Minibinder edits against an archaeal DUF424 domain-containing protein

The binder covers a surface made mostly of beta strands on its target, a DUF424 domain-containing protein from Archaea. Hydrophobic side chains mix with polar and charged ones there, and the 78-residue binder meets them with a helix, three strands and nearby loops.

Target sequence: MWSEVTYKGQVRLADMYYSRSIQYQGSLMINICDAELIGSRIREGNLEVEISKDYFHERIGEEDAIALLRSCSIANLVGKRIVAKALEMRLASPHSVRYINGVPFLMLFKFVHTY

Starting binder: PPSSLFFLLPWLLRQQLKKRGFPGVLVFAKRNPDTDPDDEKVTLIVYKDDNGFVKELIFDVKKDTLDDAYNAIRDALQ

In silico complex, binder last:
Amino acid sequence: MWSEVTYKGQVRLADMYYSRSIQYQGSLMINICDAELIGSRIREGNLEVEISKDYFHERIGEEDAIALLRSCSIANLVGKRIVAKALEMRLASPHSVRYINGVPFLMLFKFVHTY
Amino acid sequence: PPSSLFFLLPWLLRQQLKKRGFPGVLVFAKRNPDTDPDDEKVTLIVYKDDNGFVKELIFDVKKDTLDDAYNAIRDALQ
Repeated sequence: MWSEVTYKGQVRLADMYYSRSIQYQGSLMINICDAELIGSRIREGNLEVEISKDYFHERIGEEDAIALLRSCSIANLVGKRIVAKALEMRLASPHSVRYINGVPFLMLFKFVHTY
Repeated sequence: PPSSLFFLLPWLLRQQLKKRGFPGVLVFAKRNPDTDPDDEKVTLIVYKDDNGFVKELIFDVKKDTLDDAYNAIRDALQ
């Protein structure tokens, strides 16, 4: 059964993301996009958003993306795969997802304890 | 400039800065924890390249425009 071995033995490009991380005052701020979105221009009406590689520093796998989502305080996420992962991890409500021409965008900001 | 575009501020500001000769700028947004729950003021945190922090800005999603934020960031970079 080649399909099961192929699934476990492959690093799929669809599991890759681009990321940039900045530490600010003890908080982790991240940008993550699905890797296939790099260089795309997302257009709806007069609105145009470019997913420029300049927003990111490195390409990462799914395990590293999950670790960043778990540890971040602030995130700007774009793409079906990374947004779905954030929702699966219960980091935001599905009602917080915004769509531009079918592409999901999610801004995360977790509660800050001030006590 | 309506609140429906708030989630795009990090992307749109970066895009505008790049087009106008200020590449390498990153913008993040967070809510101010000391404000009213209905408050639409957010803190924009601005970085340039790997050089580090440029400025924190208060952005009022009801009153401020993309151009207002751009101008404040541009002035801070000069």

Every structure and binding effect described here is computed rather than measured. Each mutant is made from, and compared with, the parent sequence, meaning the best design so far. Residues belong to the binder unless marked as the target's.

1. Q: V54, in the third strand, has no steady target contact. Does V54I gain or lose predicted affinity?

A: It gains, and V54I joins the parent sequence. I54 reaches target Y24, although Y47 loses its contacts with target Q23, Y24 and M29. The extra carbon probably helps cover the tyrosine ring.

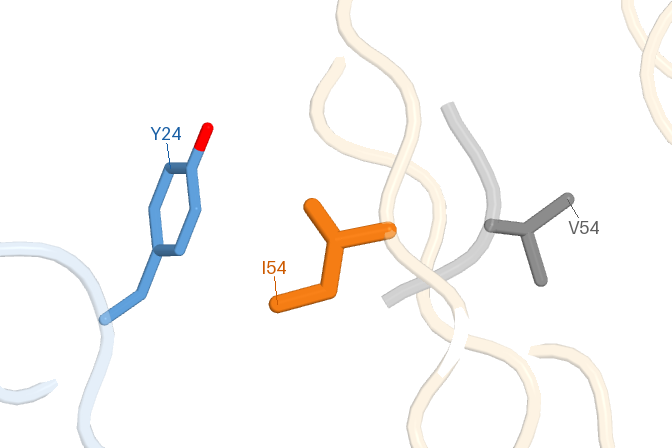
V54I beside target Y24, with the old side chain gray, the new one orange and target residues blue. In every panel, a dashed line is a polar contact in that particular model; some don't hold up in repeat predictions, and the text doesn't count them.

2. Q: R14, in the helix, lies against target Y55. Does R14Q make a better or a worse binder?

A: Neither; predicted binding stays comparable, and R14 remains. Glutamine keeps that contact and adds a backbone hydrogen bond with target Y55, suggesting that positive charge is dispensable here.

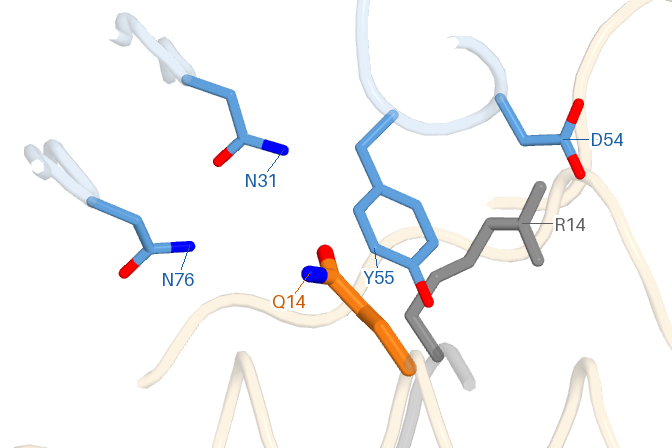
R14Q with target N31, D54, Y55 and N76.

3. Q: R31, in the first strand, rests on target F109. Is the R31K mutant worse at binding?

A: No, it is predicted to be equivalent, and is not kept. Lysine only grazes target F109, while L5 gains contact with target L47. The arginine contact seems to add little.

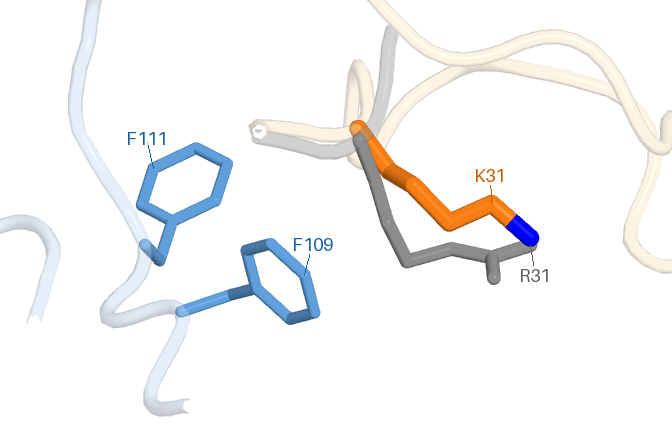
R31K with target F109 and F111.

4. Q: E56, in the third strand, touches and hydrogen-bonds to target Y24. Does E56D gain or lose affinity?

A: Neither; computed affinity is conserved, and E56 stays. Aspartate makes both contacts, so the shorter acid apparently reaches far enough.

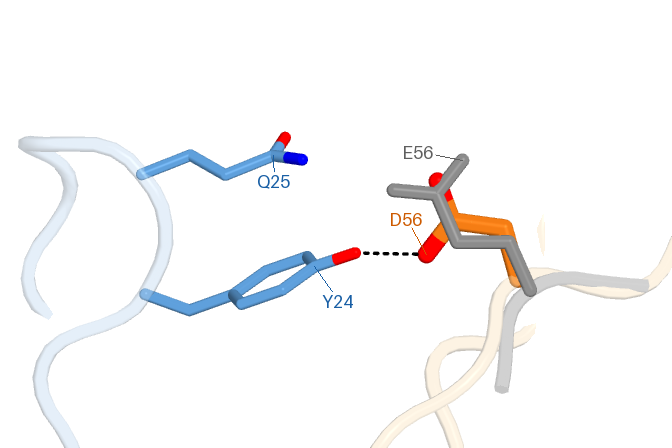
E56D with target Y24 and Q25.

5. Q: I45, in the second strand, contacts target Y24 and M29. Would you expect a better or a worse binder from I45F?

A: A better one, by prediction, and the edit is carried forward. F45 keeps both partners and adds target I74, which F28 gives up. A29 also gains a backbone hydrogen bond to target N76. The larger ring probably fills this hydrophobic patch more fully.

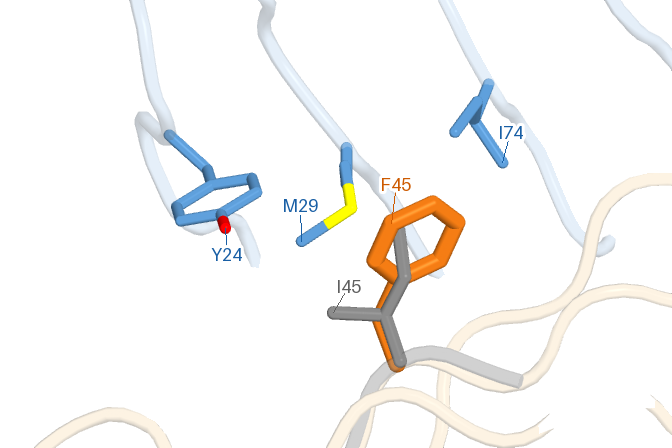
I45F with target Y24, M29 and I74.

6. Q: Helix residue P10 touches target N76, first-strand A29 has a backbone hydrogen bond to target N76 and touches target M107, and loop residue F53 meets target Y24. Is a mutant combining P10Q, A29Y and F53W worse at binding?

A: Yes, it is predicted to be far worse, and is dropped. The binder shifts on the target. Q10 hydrogen-bonds to target N76, but Y29 loses the backbone bond and W53 has no steady contact. Crowding at position 29 is plausible, though these edits cannot be judged separately.

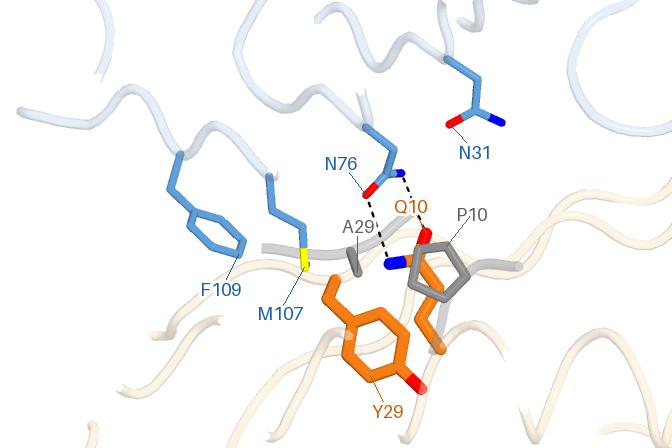
A29Y and P10Q with target N31, N76, M107 and F109.

7. Q: R14 now hydrogen-bonds to target N31 and touches target Y55, second-strand Y47 meets target I22, and F53 rests on target Y24. Do R14K, Y47F and F53L together gain or lose affinity?

A: They gain predicted affinity, and all three enter the parent sequence. K14 and L53 preserve the old contacts, while F47 adds target Y24 and M29. Removing the hydroxyl may let the ring settle into this hydrophobic patch, but no single edit can be credited.

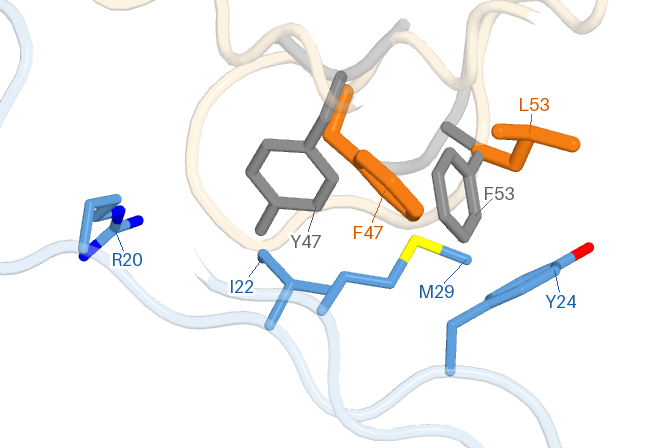
Y47F and F53L with target R20, I22, Y24 and M29.

8. Q: K48, in the second strand, makes no lasting target contact. Does K48R make the binder better or worse?

A: Neither; it is modelled as comparable, and K48 stays. Arginine also finds no partner, which probably explains the result. Elsewhere, P33 loses contact with target F111.

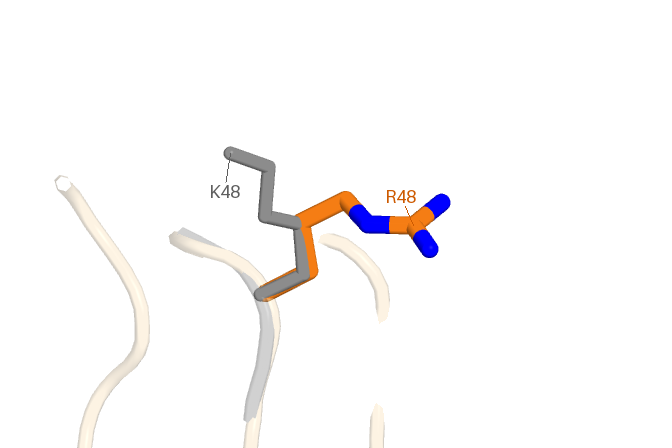
K48R, with no target residue near enough to draw.

9. Q: A29 sits against target M107 and makes the backbone hydrogen bond to target N76. Is A29L worse at binding than the parent sequence?

A: Yes, far worse by prediction, so alanine stays. Leucine touches target M107 and F109, but the backbone bond disappears, as it did with tyrosine. A bulky side chain probably holds the strand too far from the target for that bond to form.

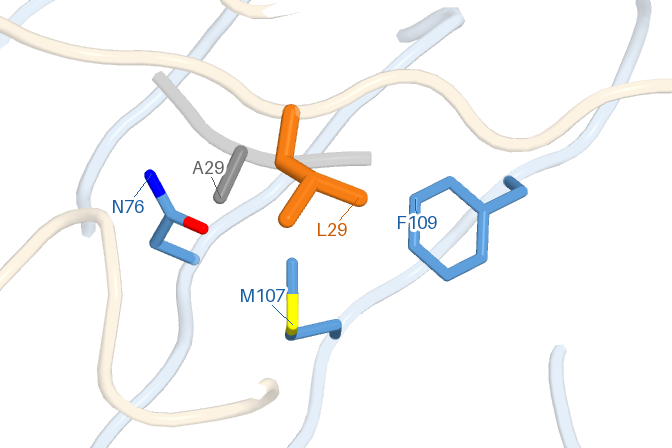
A29L with target N76, M107 and F109.

10. Q: L12, in the helix, contacts target V49. Does L12M raise or lower affinity?

A: Neither; predicted affinity is conserved, and L12 remains. Methionine touches target L47 as well as V49. Both side chains are hydrophobic and suit a helix, which may make them interchangeable here.

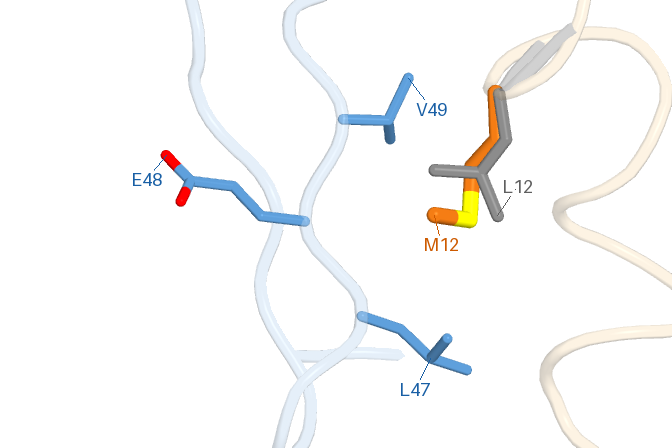
L12M with target L47, E48 and V49.

11. Q: L53, in a loop, leans on target Y24. Does L53M give a better or a worse binder?

A: A worse one, as computed, so L53 stays. Methionine still meets target Y24, so the local contacts do not explain the decline. Its greater flexibility may carry a cost, as may the loss of a hydrogen bond between S4 and target R98.

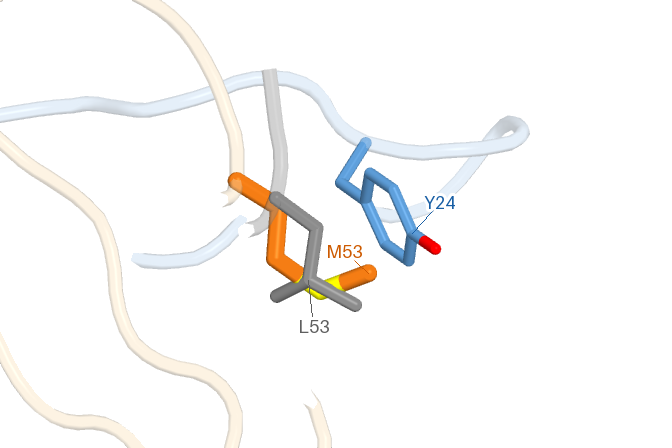
L53M with target Y24.

12. Q: L12 meets target V49 from within the helix. Is the L12P mutant worse at binding?

A: Yes, it is predicted to be far worse, and is discarded. The mutant cannot be placed reliably on the target, so its contacts are unknown. Unlike leucine and methionine, proline lacks a backbone amide hydrogen and probably disrupts the helix.

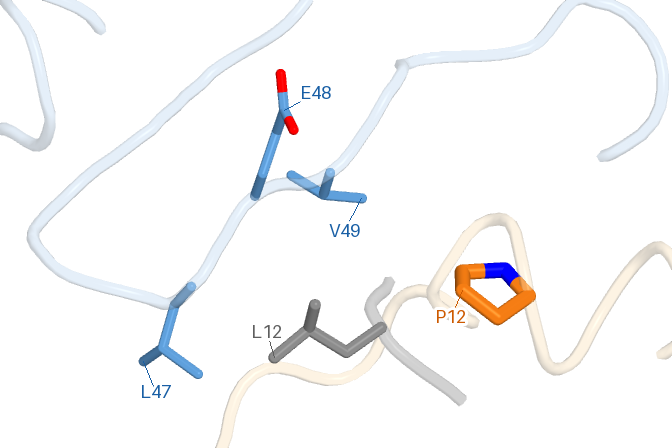
L12P, overlaid on the parent's pose, with target L47, E48 and V49.

13. Q: F45, in the second strand, now lies against target M29 and I74. Does F45L gain or lose affinity?

A: It loses predicted affinity, and F45 is retained. Leucine merely brushes those two residues. Since isoleucine also trailed phenylalanine, the site seems to favor the reach and broad face of a ring.

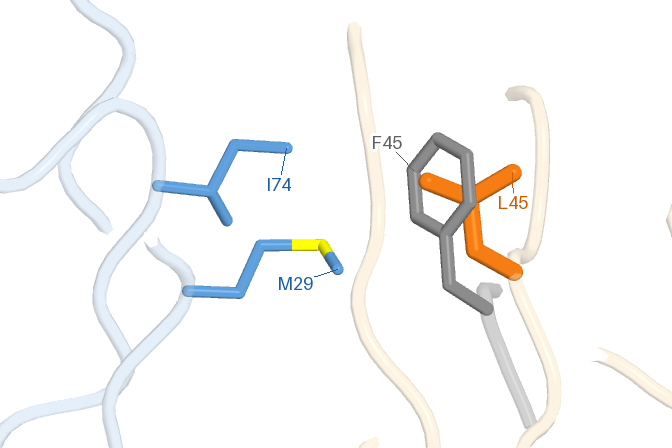
F45L with target M29 and I74.

14. Q: L5, early in the helix, only skims target L47. Would you judge L5V a better or a worse binder?

A: Neither; expected binding is comparable, and L5 stays. Valine makes steadier contact with target L47, while P33 leaves target F111. Position 5 appears to be peripheral.

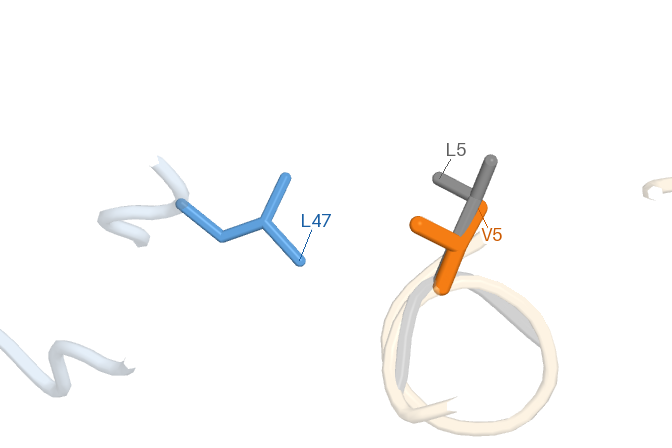
L5V with target L47.

15. Q: K18, in the helix, hydrogen-bonds to target S52 and forms a salt bridge with target D54. Is K18R worse at binding?

A: No, it is computed to be equivalent, and is not adopted. Arginine keeps the salt bridge but drops the hydrogen bond, which apparently contributes little.

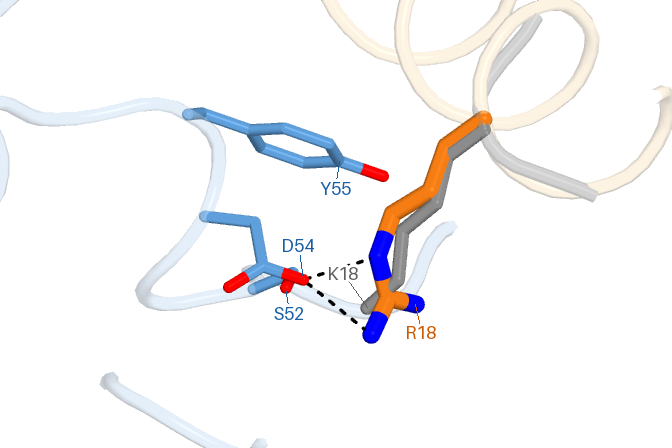
K18R with target S52, D54 and Y55.

16. Q: P33, in a loop, touches target F109 and F111. Does P33N gain or lose affinity?

A: Neither; modelled affinity holds, and P33 remains. Asparagine has no steady target contact, suggesting that this position carries little of the interface.

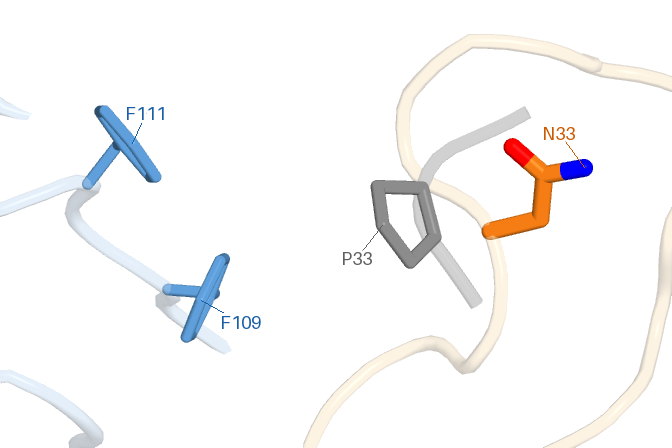
P33N with target F109 and F111.

17. Q: K14, in the helix, hydrogen-bonds to target N31 and lies along target Y55. Does K14H make a better or a worse binder?

A: A worse one, by prediction, so K14 stays. Histidine touches target D54 and Y55 but lacks the bond to target N31, a residue W11 also stops touching. A short, rigid ring may adapt less well than lysine, arginine or glutamine.

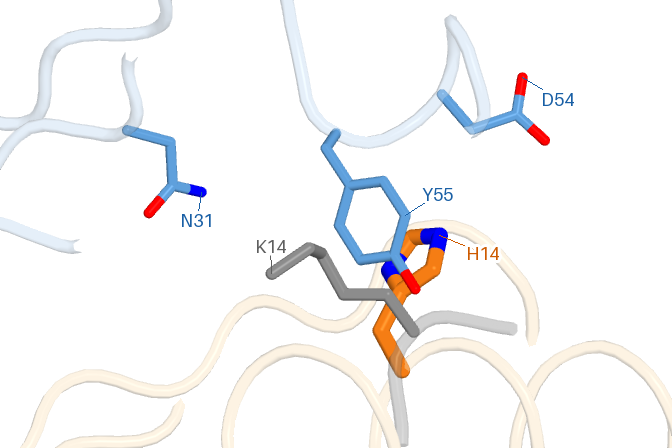
K14H with target N31, D54 and Y55.

18. Q: K18 makes polar contacts from the helix to target S52 and D54. Is K18A worse at binding than the parent sequence?

A: No, predicted binding is equivalent, and the parent sequence stands. Alanine gives up both the hydrogen bond and the salt bridge. Such contacts may bring little net benefit when water can satisfy the same groups.

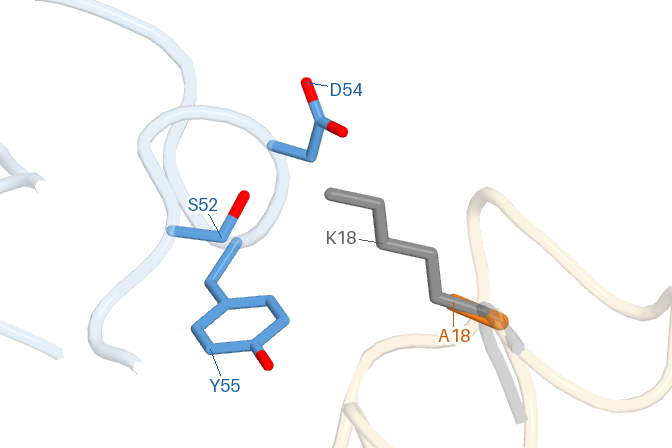
K18A with target S52, D54 and Y55.

19. Q: K14 contacts target Y55 and hydrogen-bonds to target N31. Does K14L gain or lose affinity?

A: It loses computed affinity and is not kept. Leucine still touches target Y55 but cannot make the side-chain hydrogen bond, and A29 loses its backbone bond to target N76. The position seems to prefer a flexible chain with a polar tip.

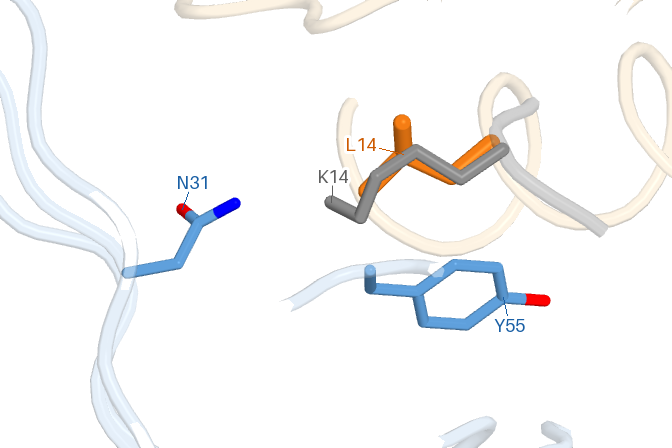
K14L with target N31 and Y55.

The best design overall is mutant 7, which carries V54I, I45F, R14K, Y47F and F53L. It is predicted to bind far better than the starting binder, and its interface is modelled with confidence.

Final binder: PPSSLFFLLPWLLKQQLKKRGFPGVLVFAKRNPDTDPDDEKVTLFVFKDDNGLIKELIFDVKKDTLDDAYNAIRDALQ

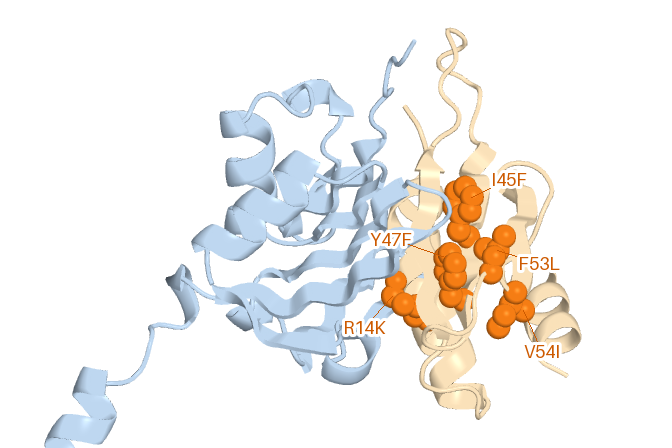
The final complex, with the target pale blue, the binder pale orange and side chains that differ from the start as orange spheres.

The predictions favor hydrophobic cover over target I22, Y24, M29 and I74. That means phenylalanine at binder position 45, alongside F28 and F47, and leucine over methionine at 53. Isoleucine is favored over valine at 54, although its direct contact does not persist in the final model. Position 29 favors a small residue that allows the backbone bond to target N76, and position 14 a flexible, polar one near target N31 and Y55. The helix also sets F7, L8 and W11 around target F105, though these positions were never varied.

Binder positions 5, 18, 31, 33, 48 and 56 tolerate the edits tried, with no predicted gain. The predictions argue against bulk at 29, proline at 12, a smaller aliphatic side chain at 45, and histidine or leucine at 14.